The target was long-chain-fatty-acid--CoA ligase from Pseudomonadota.

Target sequence: MDKDGYIRLVDRKKDMVLVSGFNVFPNEMEDVLAGMDALLESACVGVPDDKTGEAVKVFCVRKDPTVAEEDVIAFCRQKLTAYKVPRHVEFVTELPKSTVGKILRRELRST

Starting minibinder sequence: SGRLRRTKARILKMGAPAFFKEAIALFKELLQNPRLSDIGKAHLRDFIRMANSLSPEEREKKLDFFKDQFDYIVNFVIEELNQ

All structures and binding outcomes here come from computed models of the complex, not from measurements.

## Trial 1: Glu29 and Ile39

With glutamate 29 changed to arginine and isoleucine 39 to methionine, the binder was predicted to hold the target more tightly. On helix 3, Ile39 had rested against the target's Gln78, Lys79 and Leu80. Met39 kept those contacts and also reached Thr81, plausibly through its longer, flexible chain. Position 29, on helix 2, made no consistent contact either way, though its effect was not tested separately. Both mutations were carried forward.

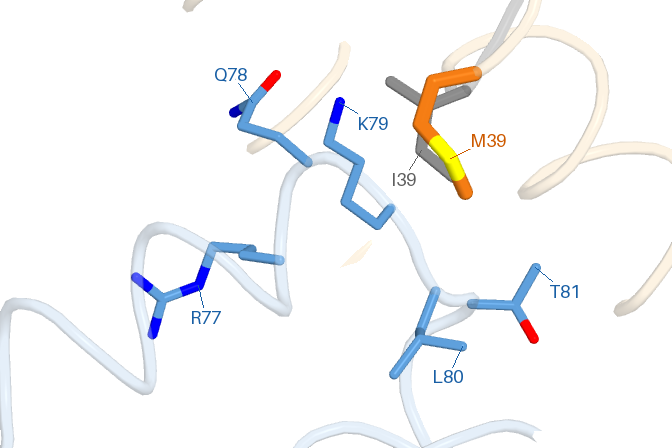
Isoleucine 39 (gray) to methionine (orange), with target residues Arg77 through Thr81 in blue. These views use one predicted model apiece and draw its polar contacts as dashes; the text counts only contacts that most of the models share.

## Trial 2: Phe65 and Phe66

As for phenylalanine 65 to tryptophan and phenylalanine 66 to leucine, predicted binding suffered. On helix 4, Trp65 touched the same target residues as Phe65: Val19, Ser20, Phe22, Thr52 and Tyr83. Leu66, however, lost the old ring's contact with target Phe22. The binder's Leu54 picked up Phe22, but Gln69 and Phe76 lost their packing. The running best stood.

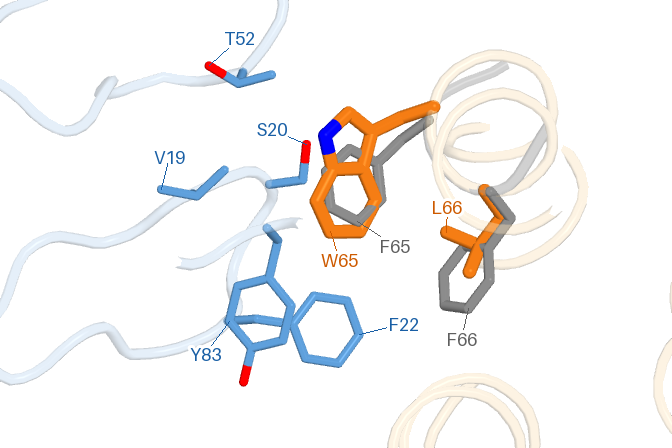
Phenylalanine 65 to tryptophan and phenylalanine 66 to leucine, near target Val19, Phe22 and Tyr83.

## Trial 3: Met39 and Arg49

After methionine 39 to lysine and arginine 49 to leucine, the binder was expected to bind far more loosely. It could not be placed reliably, so its new contacts were unknown. Arg49 had made no lasting contact, whereas Met39 had lain along target Gln78 to Thr81, where a positive charge near Lys79 may have been unwelcome.

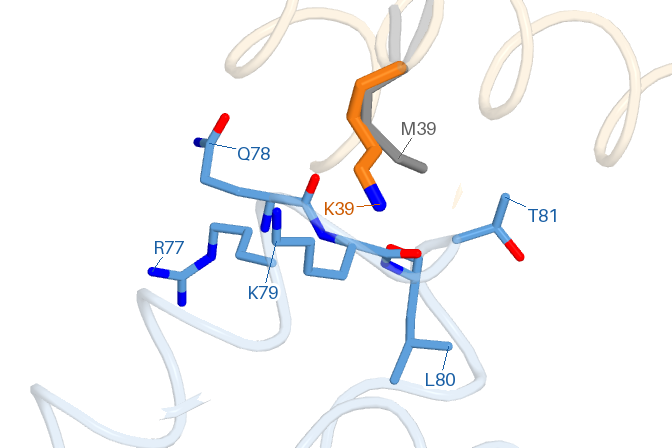
Methionine 39 to lysine, overlaid on the earlier pose beside target Arg77 through Thr81.

## Trial 4: Asp46 and Tyr72

The variant with aspartate 46 to glycine and tyrosine 72 to threonine had a lower predicted affinity than the running best, and its position was uncertain. Asp46 had hydrogen-bonded to target Thr81, while Tyr72 had bonded to target Arg77 and leaned on Ala82. Glycine has no side chain and can destabilize a helix, and threonine lacks tyrosine's reach, so either could have hurt.

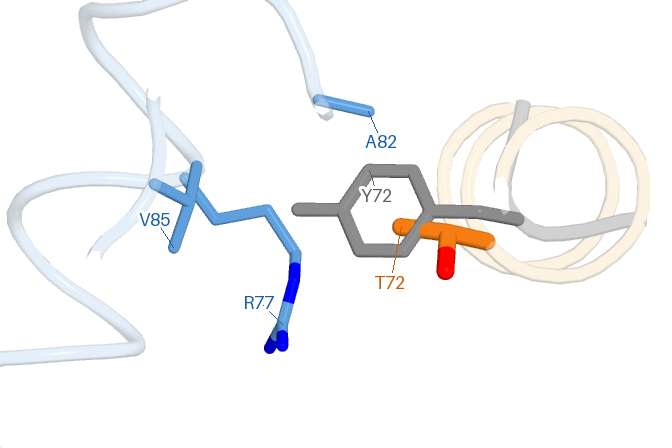
Tyrosine 72 to threonine, with target Arg77, Ala82 and Val85.

## Trial 5: Asp68 and Phe76

What aspartate 68 to asparagine and phenylalanine 76 to leucine did to modelled binding was reduce it sharply. Asp68 had formed a salt bridge with target Lys51, and Phe76 had touched target Gln78. Removing a charge and a ring from helix 4 may have weakened both contacts, but no trustworthy structure emerged to confirm it.

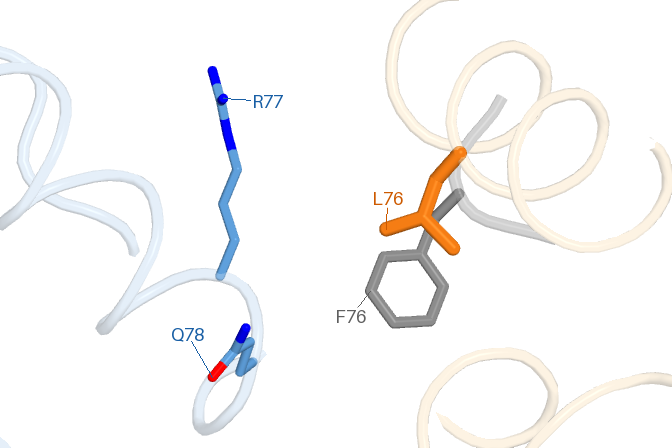
Phenylalanine 76 to leucine, with target Arg77 and Gln78.

## Trial 6: Lys21 and His43

Once lysine 21 to arginine and histidine 43 to asparagine were introduced, the design became a far tighter binder in the predictions. In the running best, His43 on helix 3 had only rested on target Thr81. Asn43 kept that contact and hydrogen-bonded to the backbone of target Ala82, as histidine had in the starting design. The compact amide may have suited that bond better.

Position 21, on helix 2, had no regular contact before or after, though a contribution could not be excluded. The binder's Phe76 left target Gln78 and now lay against Arg77. Both mutations joined the running best.

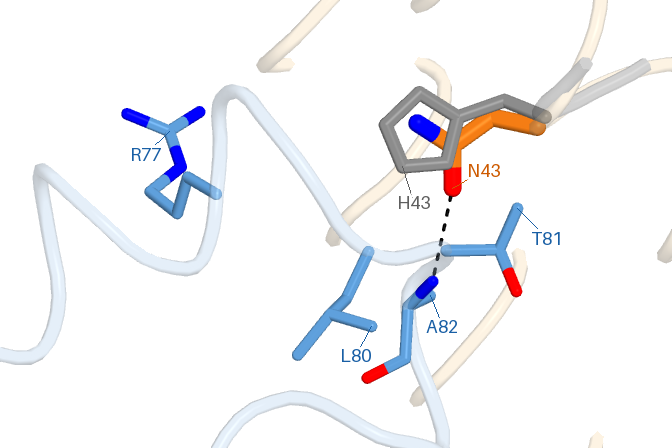
Histidine 43 to asparagine, with target Arg77, Leu80, Thr81 and Ala82.

## Trial 7: Lys62 and Glu79

With lysine 62 to glutamate and glutamate 79 to aspartate, the modelled binder appeared to bind less tightly. Lys62 had hydrogen-bonded to the backbone of target Ser20, and Glu62 still found a bond to that serine. Further along helix 4, Asp79 lost the salt bridge that Glu79 had made with target Arg77, probably because aspartate is one carbon shorter.

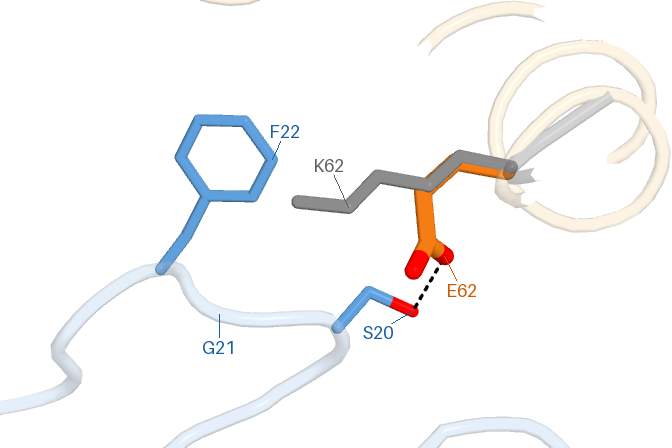
Lysine 62 to glutamate, with target Ser20, Gly21 and Phe22.

## Trial 8: Arg49 and Phe65

In the case of arginine 49 to lysine and phenylalanine 65 to threonine, computed binding suffered badly. Position 49 only grazed the target in either form. Phe65 had covered target Val19, Ser20, Phe22 and Thr52, but Thr65 touched just Lys51, suggesting it was too small and polar for that patch. The binder's Gln69 also lost its hold on target Ala82 and Tyr83.

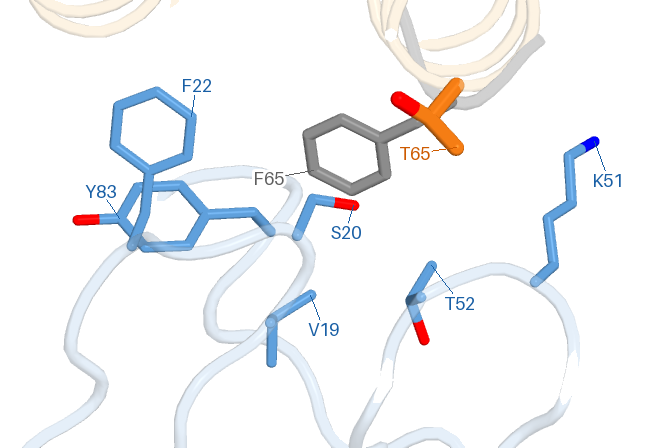
Phenylalanine 65 to threonine, near target Val19, Phe22, Lys51 and Thr52.

## Trial 9: Met39 and Asp46

After methionine 39 to leucine and aspartate 46 to valine, the binder was predicted to bind more loosely. Like the original isoleucine, Leu39 touched target Gln78 to Leu80 but missed Thr81. Val46 sat against target Thr81 and Tyr83 but could not supply aspartate's hydrogen bond. Both mutations thus gave up an interaction with Thr81, which may explain the decline.

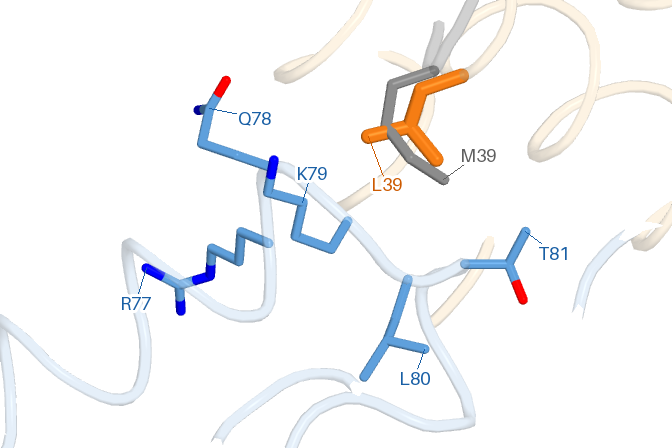
Methionine 39 to leucine, with target Arg77 through Thr81.

## Trial 10: Met50 and Phe65

The variant with methionine 50 to glutamine and phenylalanine 65 to tyrosine had a far lower computed affinity than the running best. Gln50, on helix 3, still met target Phe22 and Tyr83, and Tyr65 kept phenylalanine's partners, although the binder's Gln69 and Ile73 slipped off target Ala82. Both mutations brought polar groups to a largely hydrophobic patch, where shedding their water may have been costly.

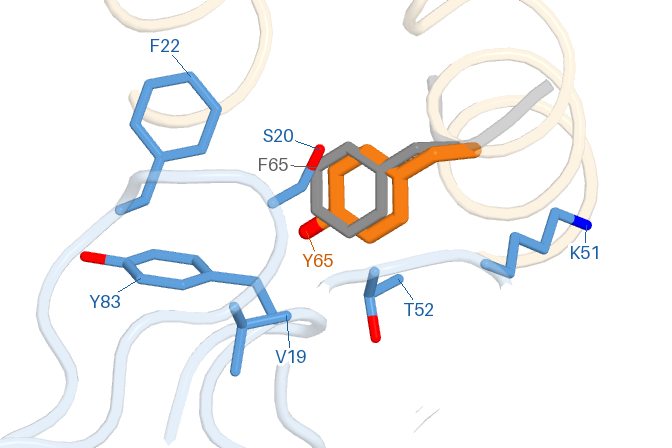
Phenylalanine 65 to tyrosine, near target Val19, Ser20, Phe22 and Thr52.

## Trial 11: Asn43 and Phe76

What asparagine 43 to alanine and phenylalanine 76 to tyrosine did to predicted binding was reduce it greatly. Alanine could not have made Asn43's side-chain bond to the backbone of target Ala82, and tyrosine added a hydroxyl to the ring that had lain on target Arg77. The complex was too uncertain to show where either ended up.

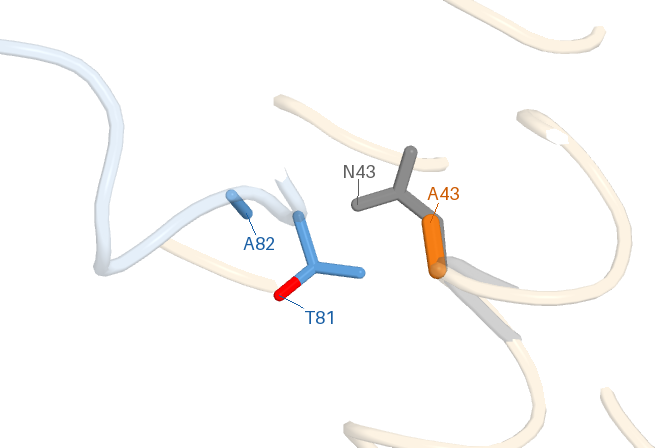
Asparagine 43 to alanine, overlaid on the earlier pose beside target Thr81 and Ala82.

## Trial 12: Leu54 and Phe76

Once leucine 54 to tyrosine and phenylalanine 76 to glutamine were introduced, the design became a much weaker binder in the models. Leu54, in a loop, had only brushed target Phe22. Tyr54 pressed against it and bonded to the backbone of target Ser20, but the binder's Phe65 and Phe66 lost Phe22, perhaps crowded out. Gln76 also gave up the contact with target Arg77.

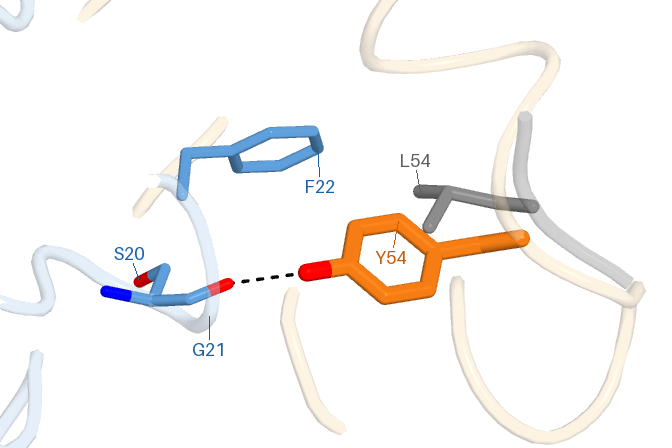
Leucine 54 to tyrosine, with target Ser20, Gly21 and Phe22.

## Trial 13: Met50 and Gln69

With methionine 50 to tryptophan and glutamine 69 to asparagine, the binder was predicted to bind far less tightly. The bulkier Trp50 kept methionine's partners, target Phe22 and Tyr83. On helix 4, Gln69 had nestled against target Ala82 and Tyr83 and bonded to the latter's backbone. Asn69 scarcely reached either, suggesting that its amide sat on too short a chain.

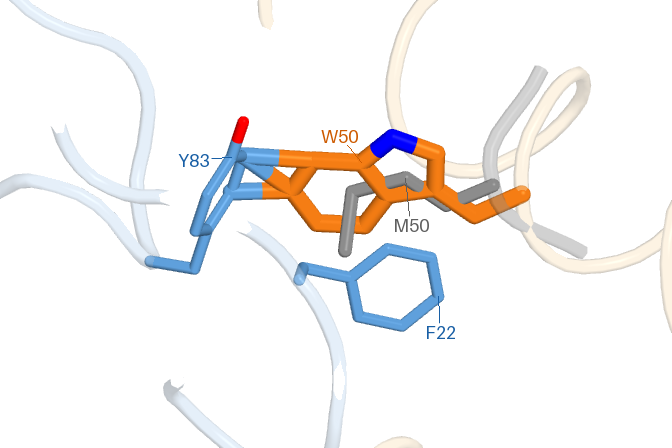
Methionine 50 to tryptophan, with target Phe22 and Tyr83.

## Trial 14: Arg49 and Phe76

As for arginine 49 to asparagine and phenylalanine 76 to glutamine, modelled binding suffered heavily. Arg49 had skimmed target Tyr83 and Phe76 had lain against target Arg77, while neither replacement held a contact. An aromatic ring offers arginine a broad, flat surface, so its loss may have mattered, though these contacts only partly explained so large a drop.

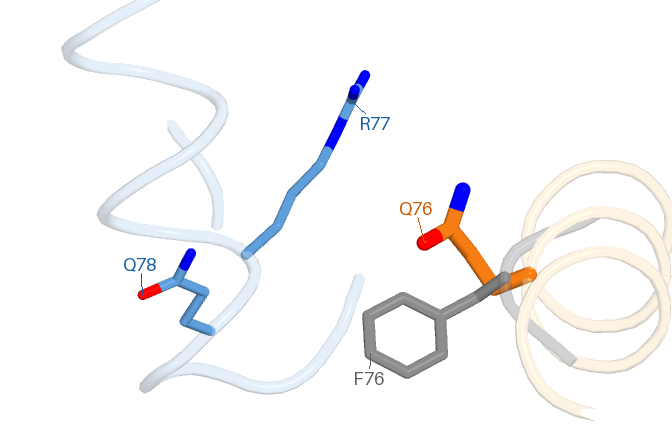
Phenylalanine 76 to glutamine, with target Arg77 and Gln78.

## Trial 15: Asp46 and Phe76

After aspartate 46 to arginine and phenylalanine 76 to leucine, the binder was expected to bind much more loosely. Arg46 touched target Thr81 and Tyr83, but it lost the hydrogen bond to Thr81 and put a positive charge near target Lys84, probably causing repulsion. The binder's Asn43 also lost its packing against Thr81. Leu76 still reached target Arg77.

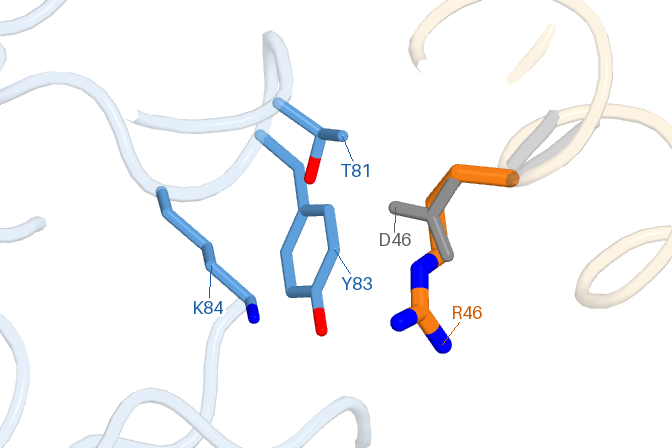
Aspartate 46 to arginine, with target Thr81, Tyr83 and Lys84.

## Trial 16: Met50 and Phe76

The variant with methionine 50 to lysine and phenylalanine 76 to histidine had a far lower predicted affinity than the running best. Lys50 stayed against target Phe22 and Tyr83, possibly at the cost of partly burying a charge. His76 remained on target Arg77 and added a hydrogen bond. Meanwhile, target Thr81 lost its packing with the binder's Asn43 and its bond to Asp46.

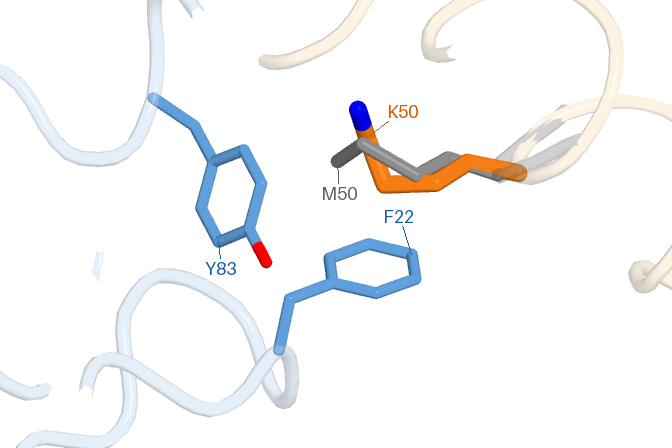
Methionine 50 to lysine, with target Phe22 and Tyr83.

## Trial 17: Asp46 and Phe65

What aspartate 46 to glycine and phenylalanine 65 to leucine did to computed binding was reduce it steeply. The models gave no dependable arrangement of the complex. Glycine removed the side chain that had bonded to target Thr81, and leucine presumably covered less of the patch around target Val19 and Phe22.

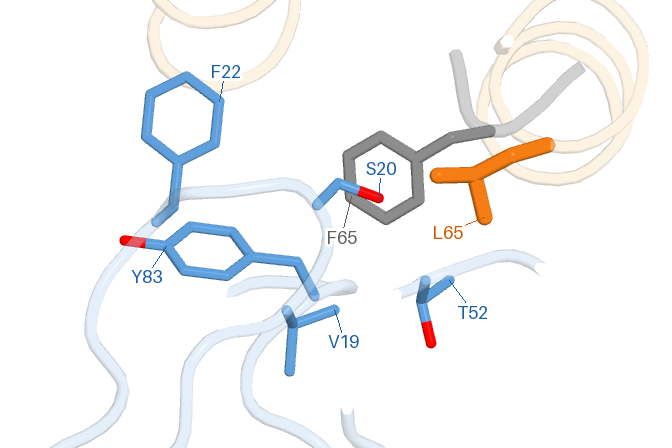
Phenylalanine 65 to leucine, near target Val19, Ser20, Phe22 and Thr52.

## What the target wants from a binder

The best design came from trial 6 and was predicted to bind far better than the start, with a confidently modelled interface. It carried glutamate 29 to arginine, isoleucine 39 to methionine, lysine 21 to arginine and histidine 43 to asparagine.

Final sequence: SGRLRRTKARILKMGAPAFFREAIALFKRLLQNPRLSDMGKANLRDFIRMANSLSPEEREKKLDFFKDQFDYIVNFVIEELNQ

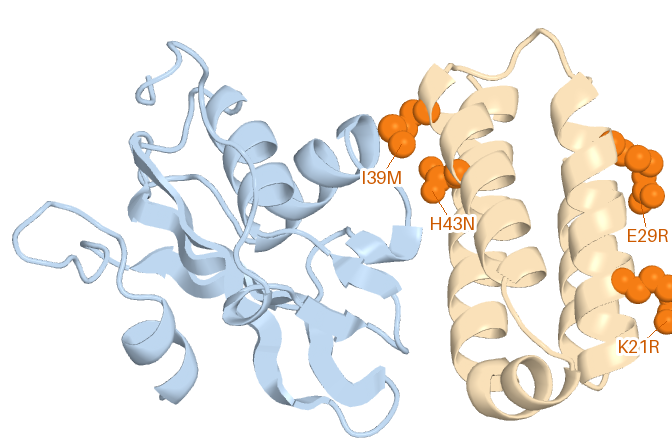
The final complex, with the target pale blue, the binder pale orange and side chains that differ from the start as orange spheres.

Because mutations came in pairs, the preferences at single positions are inferences. On binder helix 3, the predictions favored surrounding target Thr81 with a flexible methionine at 39, a small amide at 43 bonding to the neighboring backbone, and a hydrogen-bonding aspartate at 46. Around target Phe22, they favored nonpolar side chains: the binder's Met50, Phe65 and Phe66.

On helix 4, they favored enough length for Gln69 to reach the backbone of target Tyr83 and for Glu79 to pair with target Arg77, which also met the rings of the binder's Tyr72 and Phe76. The binder's Lys62 and Ile73 completed the interface at target Ser20 and Ala82.

The predictions disfavored designs that shortened these side chains, put positive charge at binder positions 39, 46 or 50, or added polarity or bulk around target Phe22, even when a new hydrogen bond came with the change.